Scientist: The target is the restriction endonuclease type IV Mrr domain-containing protein from Francisella: MFNDDVTQNERKERLKILIDDLNIDTRVMGTTVDARINIIIDSLKNISKIESNILSSAGYDAFLEKINEFFNKYKSNDSFFSLIREQFEIEDIEKIDSNKLRQLSITPYDILYIVDNQDVKEIAKYFSLSNRGNIRANIIGSFNDATDKLIENYDLLANRDINALSAKGLSLSEAEIGTKFEEATRSMLEQLGLNVDEELRKEINTVKDKVDLIISTSDDDVIIGEMKTYKGGGYSSYSSIARQTKSYVKLCEQHGKNVTQVLVIAPDFTDDFIEHAELDPDINISILEAQGLYEIYQAYKSKKKSKI

The starting minibinder is: DVLEYIVSDKYYEQAKEAEKENEEKIPDFKIKFIRRSDAKGKSRKSKGYYYLDGFAPVLLSSIIKNS

Predicted structure:
Amino acid sequence: MFNDDVTQNERKERLKILIDDLNIDTRVMGTTVDARINIIIDSLKNISKIESNILSSAGYDAFLEKINEFFNKYKSNDSFFSLIREQFEIEDIEKIDSNKLRQLSITPYDILYIVDNQDVKEIAKYFSLSNRGNIRANIIGSFNDATDKLIENYDLLANRDINALSAKGLSLSEAEIGTKFEEATRSMLEQLGLNVDEELRKEINTVKDKVDLIISTSDDDVIIGEMKTYKGGGYSSYSSIARQTKSYVKLCEQHGKNVTQVLVIAPDFTDDFIEHAELDPDINISILEAQGLYEIYQAYKSKKKSKI
Amino acid sequence: DVLEYIVSDKYYEQAKEAEKENEEKIPDFKIKFIRRSDAKGKSRKSKGYYYLDGFAPVLLSSIIKNS
Repeated sequence: MFNDDVTQNERKERLKILIDDLNIDTRVMGTTVDARINIIIDSLKNISKIESNILSSAGYDAFLEKINEFFNKYKSNDSFFSLIREQFEIEDIEKIDSNKLRQLSITPYDILYIVDNQDVKEIAKYFSLSNRGNIRANIIGSFNDATDKLIENYDLLANRDINALSAKGLSLSEAEIGTKFEEATRSMLEQLGLNVDEELRKEINTVKDKVDLIISTSDDDVIIGEMKTYKGGGYSSYSSIARQTKSYVKLCEQHGKNVTQVLVIAPDFTDDFIEHAELDPDINISILEAQGLYEIYQAYKSKKKSKI
Repeated sequence: DVLEYIVSDKYYEQAKEAEKENEEKIPDFKIKFIRRSDAKGKSRKSKGYYYLDGFAPVLLSSIIKNS
């Protein structure tokens, strides 16, 4: 059954997130009791939606499977999935996975609240986690793959949509967005089988000149990449990219590498940028739109799952 | 489903060669390339048309190897 140990700090944090994420005008909340109640009810529904995205899909599925593993090994013959089905009134025909639970706004906390406090402590021990503090948060946090969450929200990163990212459980500053976009991009390219050469990138980069991405295509050949996050309109700064790549090509050549092309990754490009890139006789610039990369990645991952 | 991508005209021949190899090696993972000059005047994003350019053969070769 549900555990009543939800802290007042957790309830306050939920409400703060809701006020910020929905742009609730608290001035309107002071008009009538009924209006306040309706705003709060709608706000609480959206907190559950936000918390159901606290883990990536892969993280949430792993969370479910590992807890079920604990119950199969150390508890009765009842499946943990059967308990979830009973508690949340999920019909036998429906699958229980991250997609379904998110659709119903069922959070990883909701899942752990059907587990009594003693079993939660035993689960934490099974995972080699501390029994101090908020034990349920520690269990959930051990399944938080930050890179998987970044990839899942790649278009929001590319467009610098901080409010939408926060609604997905990613509280990022303006300063972090570009770095997190680059991290997600490198991870997707690696999973697609490209040799993202972080060792060479670290070796080549100086304090002043920092290449965002290096892909080694042979012993001597590399592709260098520039990754841009941009709010609206489309990336238009062709002369800036052309100037930057001259410096980066020199750095790569000083390390014995031949740069075969420059890859520019951004959410969008202006037609003027695209035409300059196509017509440039001196620089092989390839453009790649962030959503296009994500769609190839998703299609590849889906095909790979089907073969397993 | 078939993924469709736009390539700049200068990369089209390379992309079509990669497309042919991809169809031979991974027939159930289909990517088609559209020449930019053939796609002018269309709302490319509402149809899912994104650029891949000279990166196309590198990416497809990697997908083939990694499959």

Colleague: All structures and outcomes here are computed predictions, and real binding may differ.

Scientist: What about mutating the binder's Y to N at position 5, Y to Q at 11, L to A at 59 and N to E at 66?

Colleague: On the target, whose interface residues are all numbered above 180, Y5 touches G292 and I296, Y11 I285, L59 L192 and I296, and N66 Q191, G193 and Y300. The variant is predicted to be very damaging. E66 pairs with K304, but the pose shifts, probably because N5 and A59 leave hydrophobic surface uncovered.

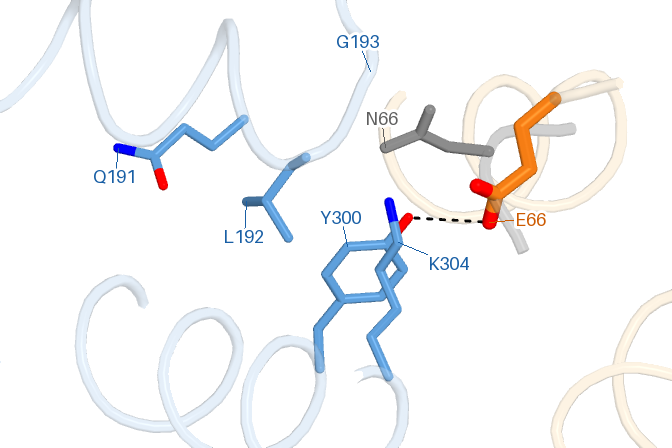
N to E at position 66 near Q191, Y300 and K304, with the old side chain gray, the new orange and target residues blue. Throughout, dashed lines are the polar contacts of just the one model drawn; the description keeps to bonds found in a majority of the models.

Scientist: Y to W at position 5, D to Q at 28, Y to F at 51 and N to Y at 66?

Colleague: D28 grazes K303, Y51 lies against I274 and I287, and Y5 and N66 hydrogen-bond to the backbone of G292 and Q191, respectively. This is expected to be a weaker binder. F51 preserves the packing, but W5 and Y66 lose those bonds, a plausible cost.

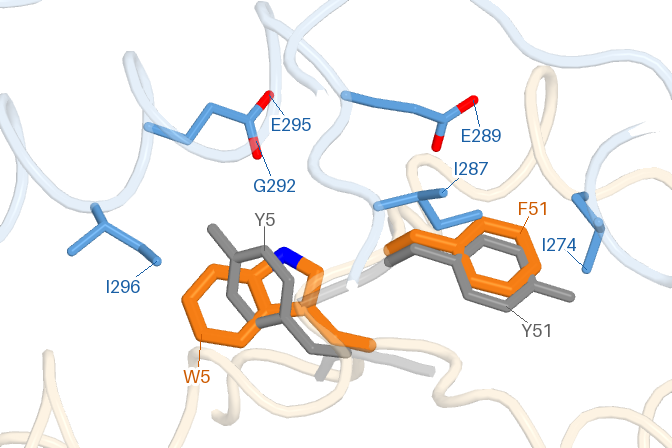
Y to F at position 51 and Y to W at 5, with I274, I287 and I296.

Scientist: Y to A at position 51, V to T at 58 and N to Q at 66?

Colleague: Y51 covers I274 and I287, V58 meets I223, and N66 bonds to Q191 and Y300. The combination is computed to be highly unfavorable. No reliable pose emerges, so blaming lost hydrophobic packing is guesswork.

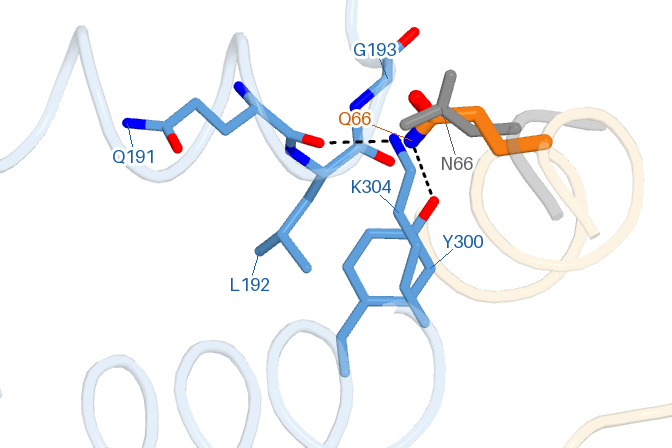
N to Q at position 66, near Q191 and Y300.

Scientist: L to I at position 52 and S to A at 62?

Colleague: L52 touches I296, while S62 hydrogen-bonds to the backbone of L192, G193 and L194. This variant is predicted to bind more tightly and becomes the template. I52 meets L288, and A62 rests against G193 and L194. Nonpolar fit may outweigh the lost bonds.

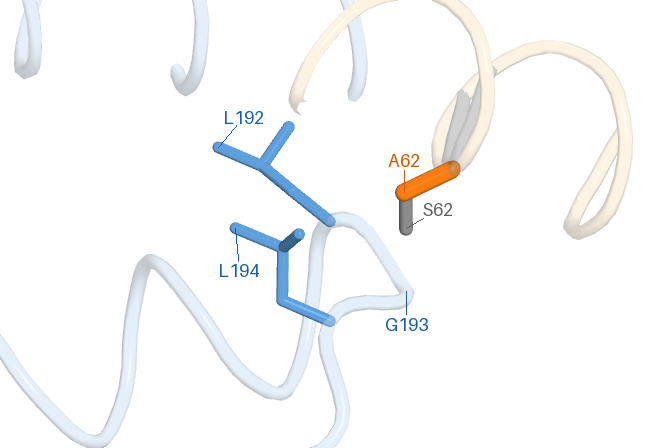
S to A at position 62, beside L192, G193 and L194.

Scientist: Y to L at position 51, G to Y at 54 and I to L at 63?

Colleague: Y51 covers I274 and I287, G54's backbone bonds to Q261 and S286, and I63 touches L192 and Y300. These are predicted to be very harmful. L63 keeps its partners and L51 moves to L288. Y54 loses both bonds, suggesting there is little room for a ring.

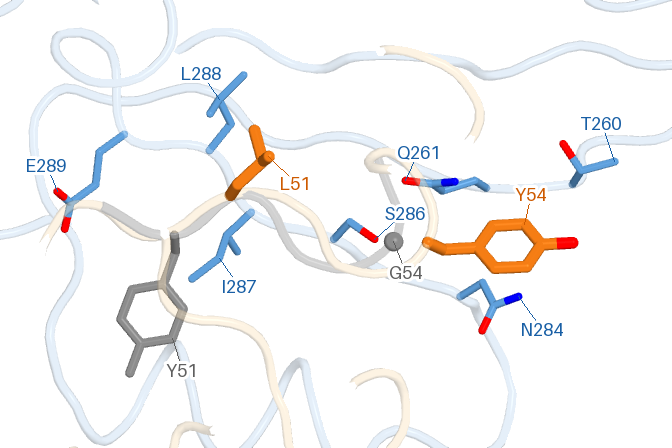
Y to L at position 51 and G to Y at 54, with Q261, S286 and L288.

Scientist: D to V at position 53, I to V at 63 and S to G at 67?

Colleague: D53 bonds to I287's backbone, I63 spans L192 and Y300, and S67 brushes Y300. Binding is predicted to be much weaker. V63 no longer reaches L192, and branched V53 may distort the loop, since backbone bonds from Y51 and G54 disappear.

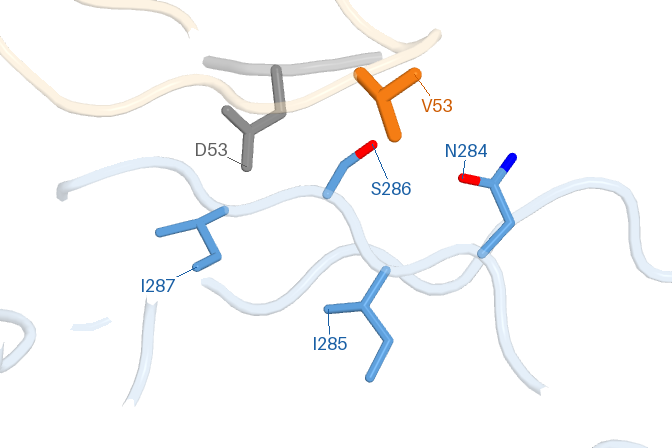
D to V at position 53, near S286 and I287.

Scientist: D to Y at position 9, D to S at 28, K to P at 45 and Y to P at 50?

Colleague: D9 contacts E278, D28 K303 and K45 D268, while Y50 lies across E289, Q291, G292 and E295. The set is predicted to be severely damaging, with no dependable pose. Proline lacks a backbone NH, so P50 may disrupt its strand.

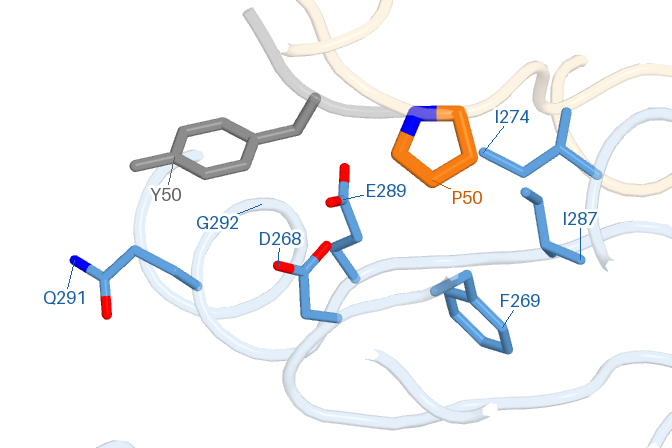
Y to P at position 50, overlaid on the template's pose near E289, Q291 and G292.

Scientist: Y to F at position 5, D to Y at 53, F to W at 55 and V to P at 58?

Colleague: Y5 bonds to G292, D53 to I287, and V58 touches I223. F55 nestles among L189, L194, I215, I223, L263 and L288. This is expected to be a far weaker binder. Of that pocket, W55 retains only L263, suggesting it is oversized, and P58 probably strains the helix.

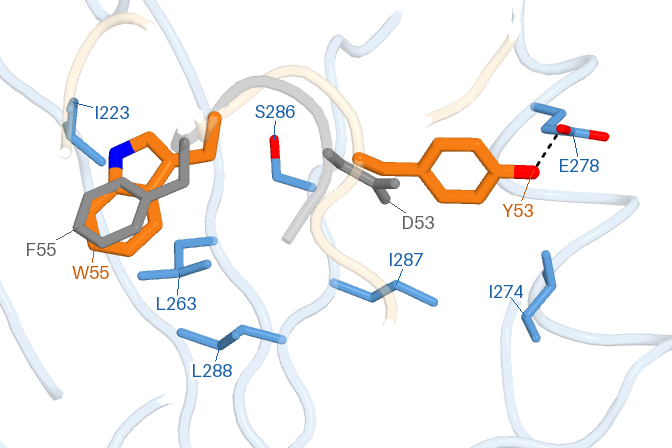
F to W at position 55 and D to Y at 53, with I223, L263 and I287.

Scientist: Y to Q at position 5 and R to H at 44?

Colleague: Y5 covers G292 and I296, and R44 forms salt bridges with D268 and E289. The pair is computed to be strongly unfavorable. Q5 has no lasting contact, and shorter, mostly neutral H44 manages only a hydrogen bond to E289. Either loss could matter.

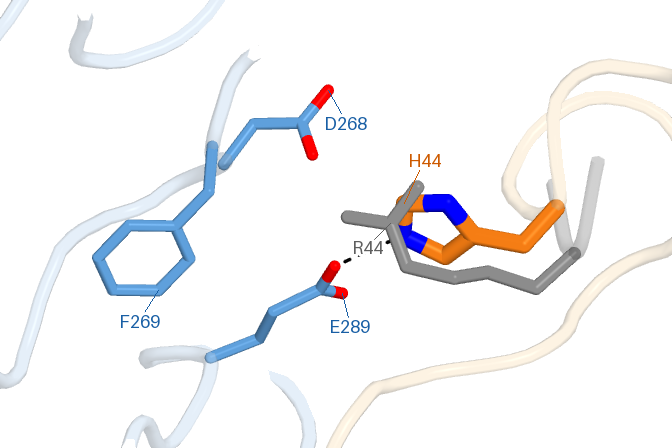
R to H at position 44, near D268 and E289.

Scientist: Y to H at position 11, F to I at 29 and Y to T at 50?

Colleague: Y11 skims N284 to S286, F29 touches A299, Y300 and K303, and Y50 covers E289 and its neighbors. These are predicted to be tolerated, without gain, so the template stays. I29 keeps all its partners, and Y51's added contact with E289 may offset T50's looser fit.

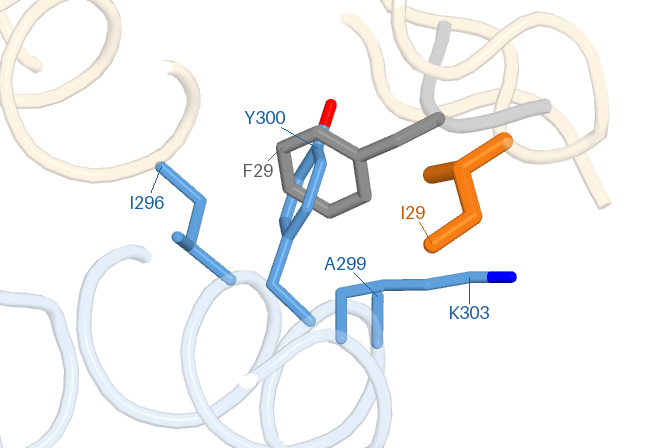
F to I at position 29, against A299, Y300 and K303.

Scientist: Y to F at position 5, Y to L at 11 and R to K at 36?

Colleague: Y5 bonds to G292, Y11 makes only glancing contact, and R36 engages I274, E275 and E278. The variant is predicted to bind more weakly. K36 retains only the E278 salt bridge, and F5 lacks the bonding hydroxyl, so charge and ring alone seem insufficient.

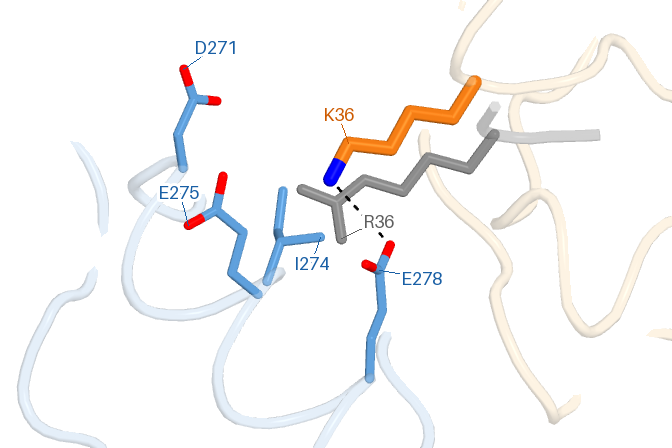
R to K at position 36, near I274, E275 and E278.

Scientist: Y to V at position 5, D to N at 9, D to M at 53 and V to L at 58?

Colleague: The old residues contact G292 and I296, E278, S286 and I287, and I223, respectively. Together these are predicted to be very harmful. V5, N9 and M53 all lose hydrogen bonds, which packing by M53 and L58 apparently cannot repay.

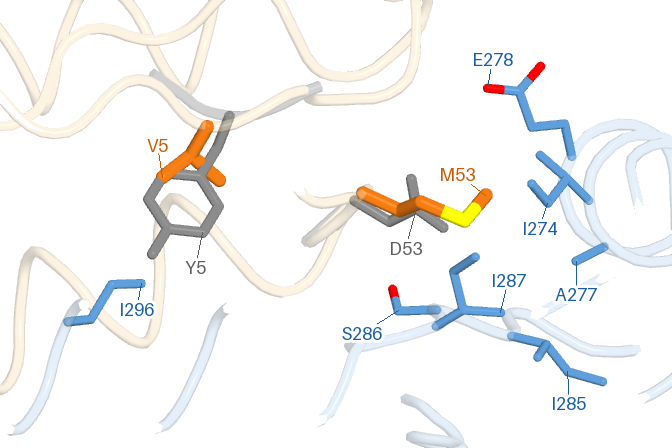
D to M at position 53 and Y to V at 5, with E278, I287 and I296.

Scientist: N to L at position 22, K to I at 42 and Y to L at 51?

Colleague: Only Y51 has steady contacts, with I274, I287 and E289. This variant is predicted to be advantageous and is the new template. L51 keeps those partners and pairs with E289 backbone to backbone, while L22 and I42 stay off the target. Leucine evidently can fit, which points to Y54 in the earlier loss.

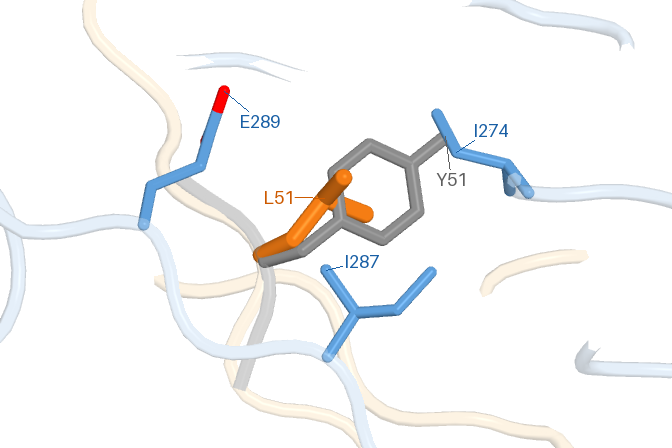
Y to L at position 51, with I274, I287 and E289.

Scientist: D to G at position 53 and I to L at 63?

Colleague: D53 touches S286 and bonds to I287, and I63 meets L192 and Y300. The change is predicted to be harmless but no better, leaving the template unchanged. L63 packs similarly, and a new F55 backbone bond to S286 may balance G53's lost contacts.

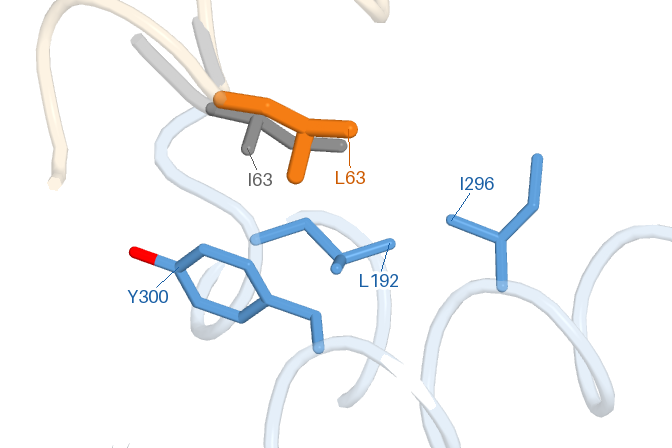
I to L at position 63, near L192 and Y300.

Scientist: Those two again, plus R to Y at position 36 and G to V at 48?

Colleague: R36 pairs with E278, and G48 has no stable partner. This is expected to be a stronger binder, and all four mutations enter the template. Y36 covers I274 and E278, V48 grazes E289, and L63 adds I296. The strand also slides by one residue, placing Y50 against E289's backbone. Since the other pair was neutral alone, Y36, V48 or both probably tip the balance.

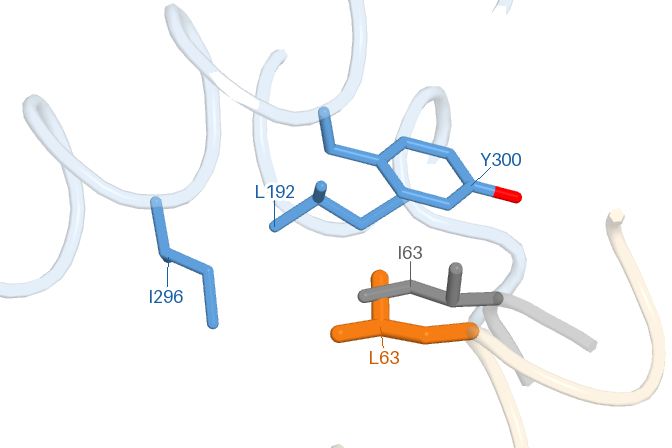
I to L at position 63, with L192, I296 and Y300.

Scientist: D to H at position 9, K to R at 25, Y to L at 50 and S to D at 67?

Colleague: D9's backbone bonds to E278, K25 brushes K307, Y50 touches I274 and E289, and S67 bonds to Y300. The result is computed to be unfavorable, so the template stands. L50 adds F269 and I287, and D67 pairs with K307, but H9 detaches and Y5, I26 and Y36 lose packing, perhaps the greater cost.

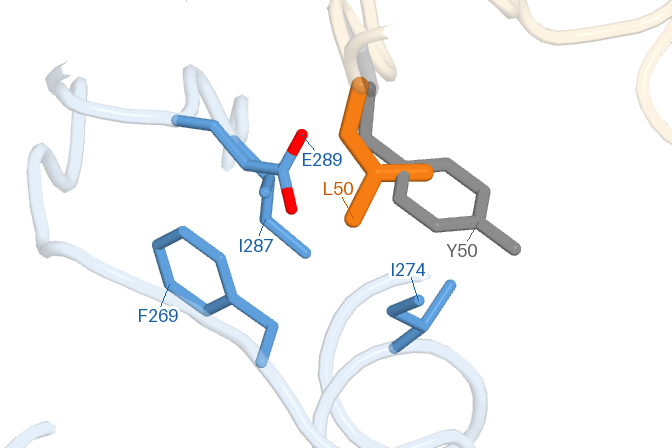
Y to L at position 50, among F269, I274, I287 and E289.

Scientist: Which design is best overall?

Colleague: The last template, predicted to bind far more tightly than the start: DVLEYIVSDKYYEQAKEAEKELEEKIPDFKIKFIRYSDAKGISRKSKVYYLIGGFAPVLLSALIKNS

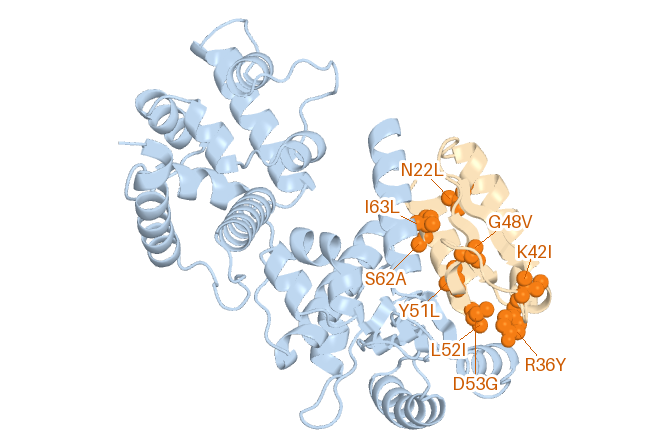
The final complex, target pale blue and binder pale orange, with side chains that differ from the start as orange spheres.

Scientist: What does this target want from a binder?

Colleague: The predictions favor F55 in the hydrophobic pocket around I223 and L263, flanked by tiny G54 and nonpolar V58. They favor a strand pairing with the target's I287 and E289, carrying hydrophobic side chains at 50 to 52. Small A62 suits G193 and L194, while L63 and F29 cover I296 and Y300. Y5 and N66 supply hydrogen bonds, R44 a positive charge for E289, and Y36 a ring against I274.

They disfavor replacing Y5, adding bulk at 53 to 55, shrinking 59 or 63, and putting proline in the contacting strand or helix. Because these mutations come in groups, each individual preference remains an inference.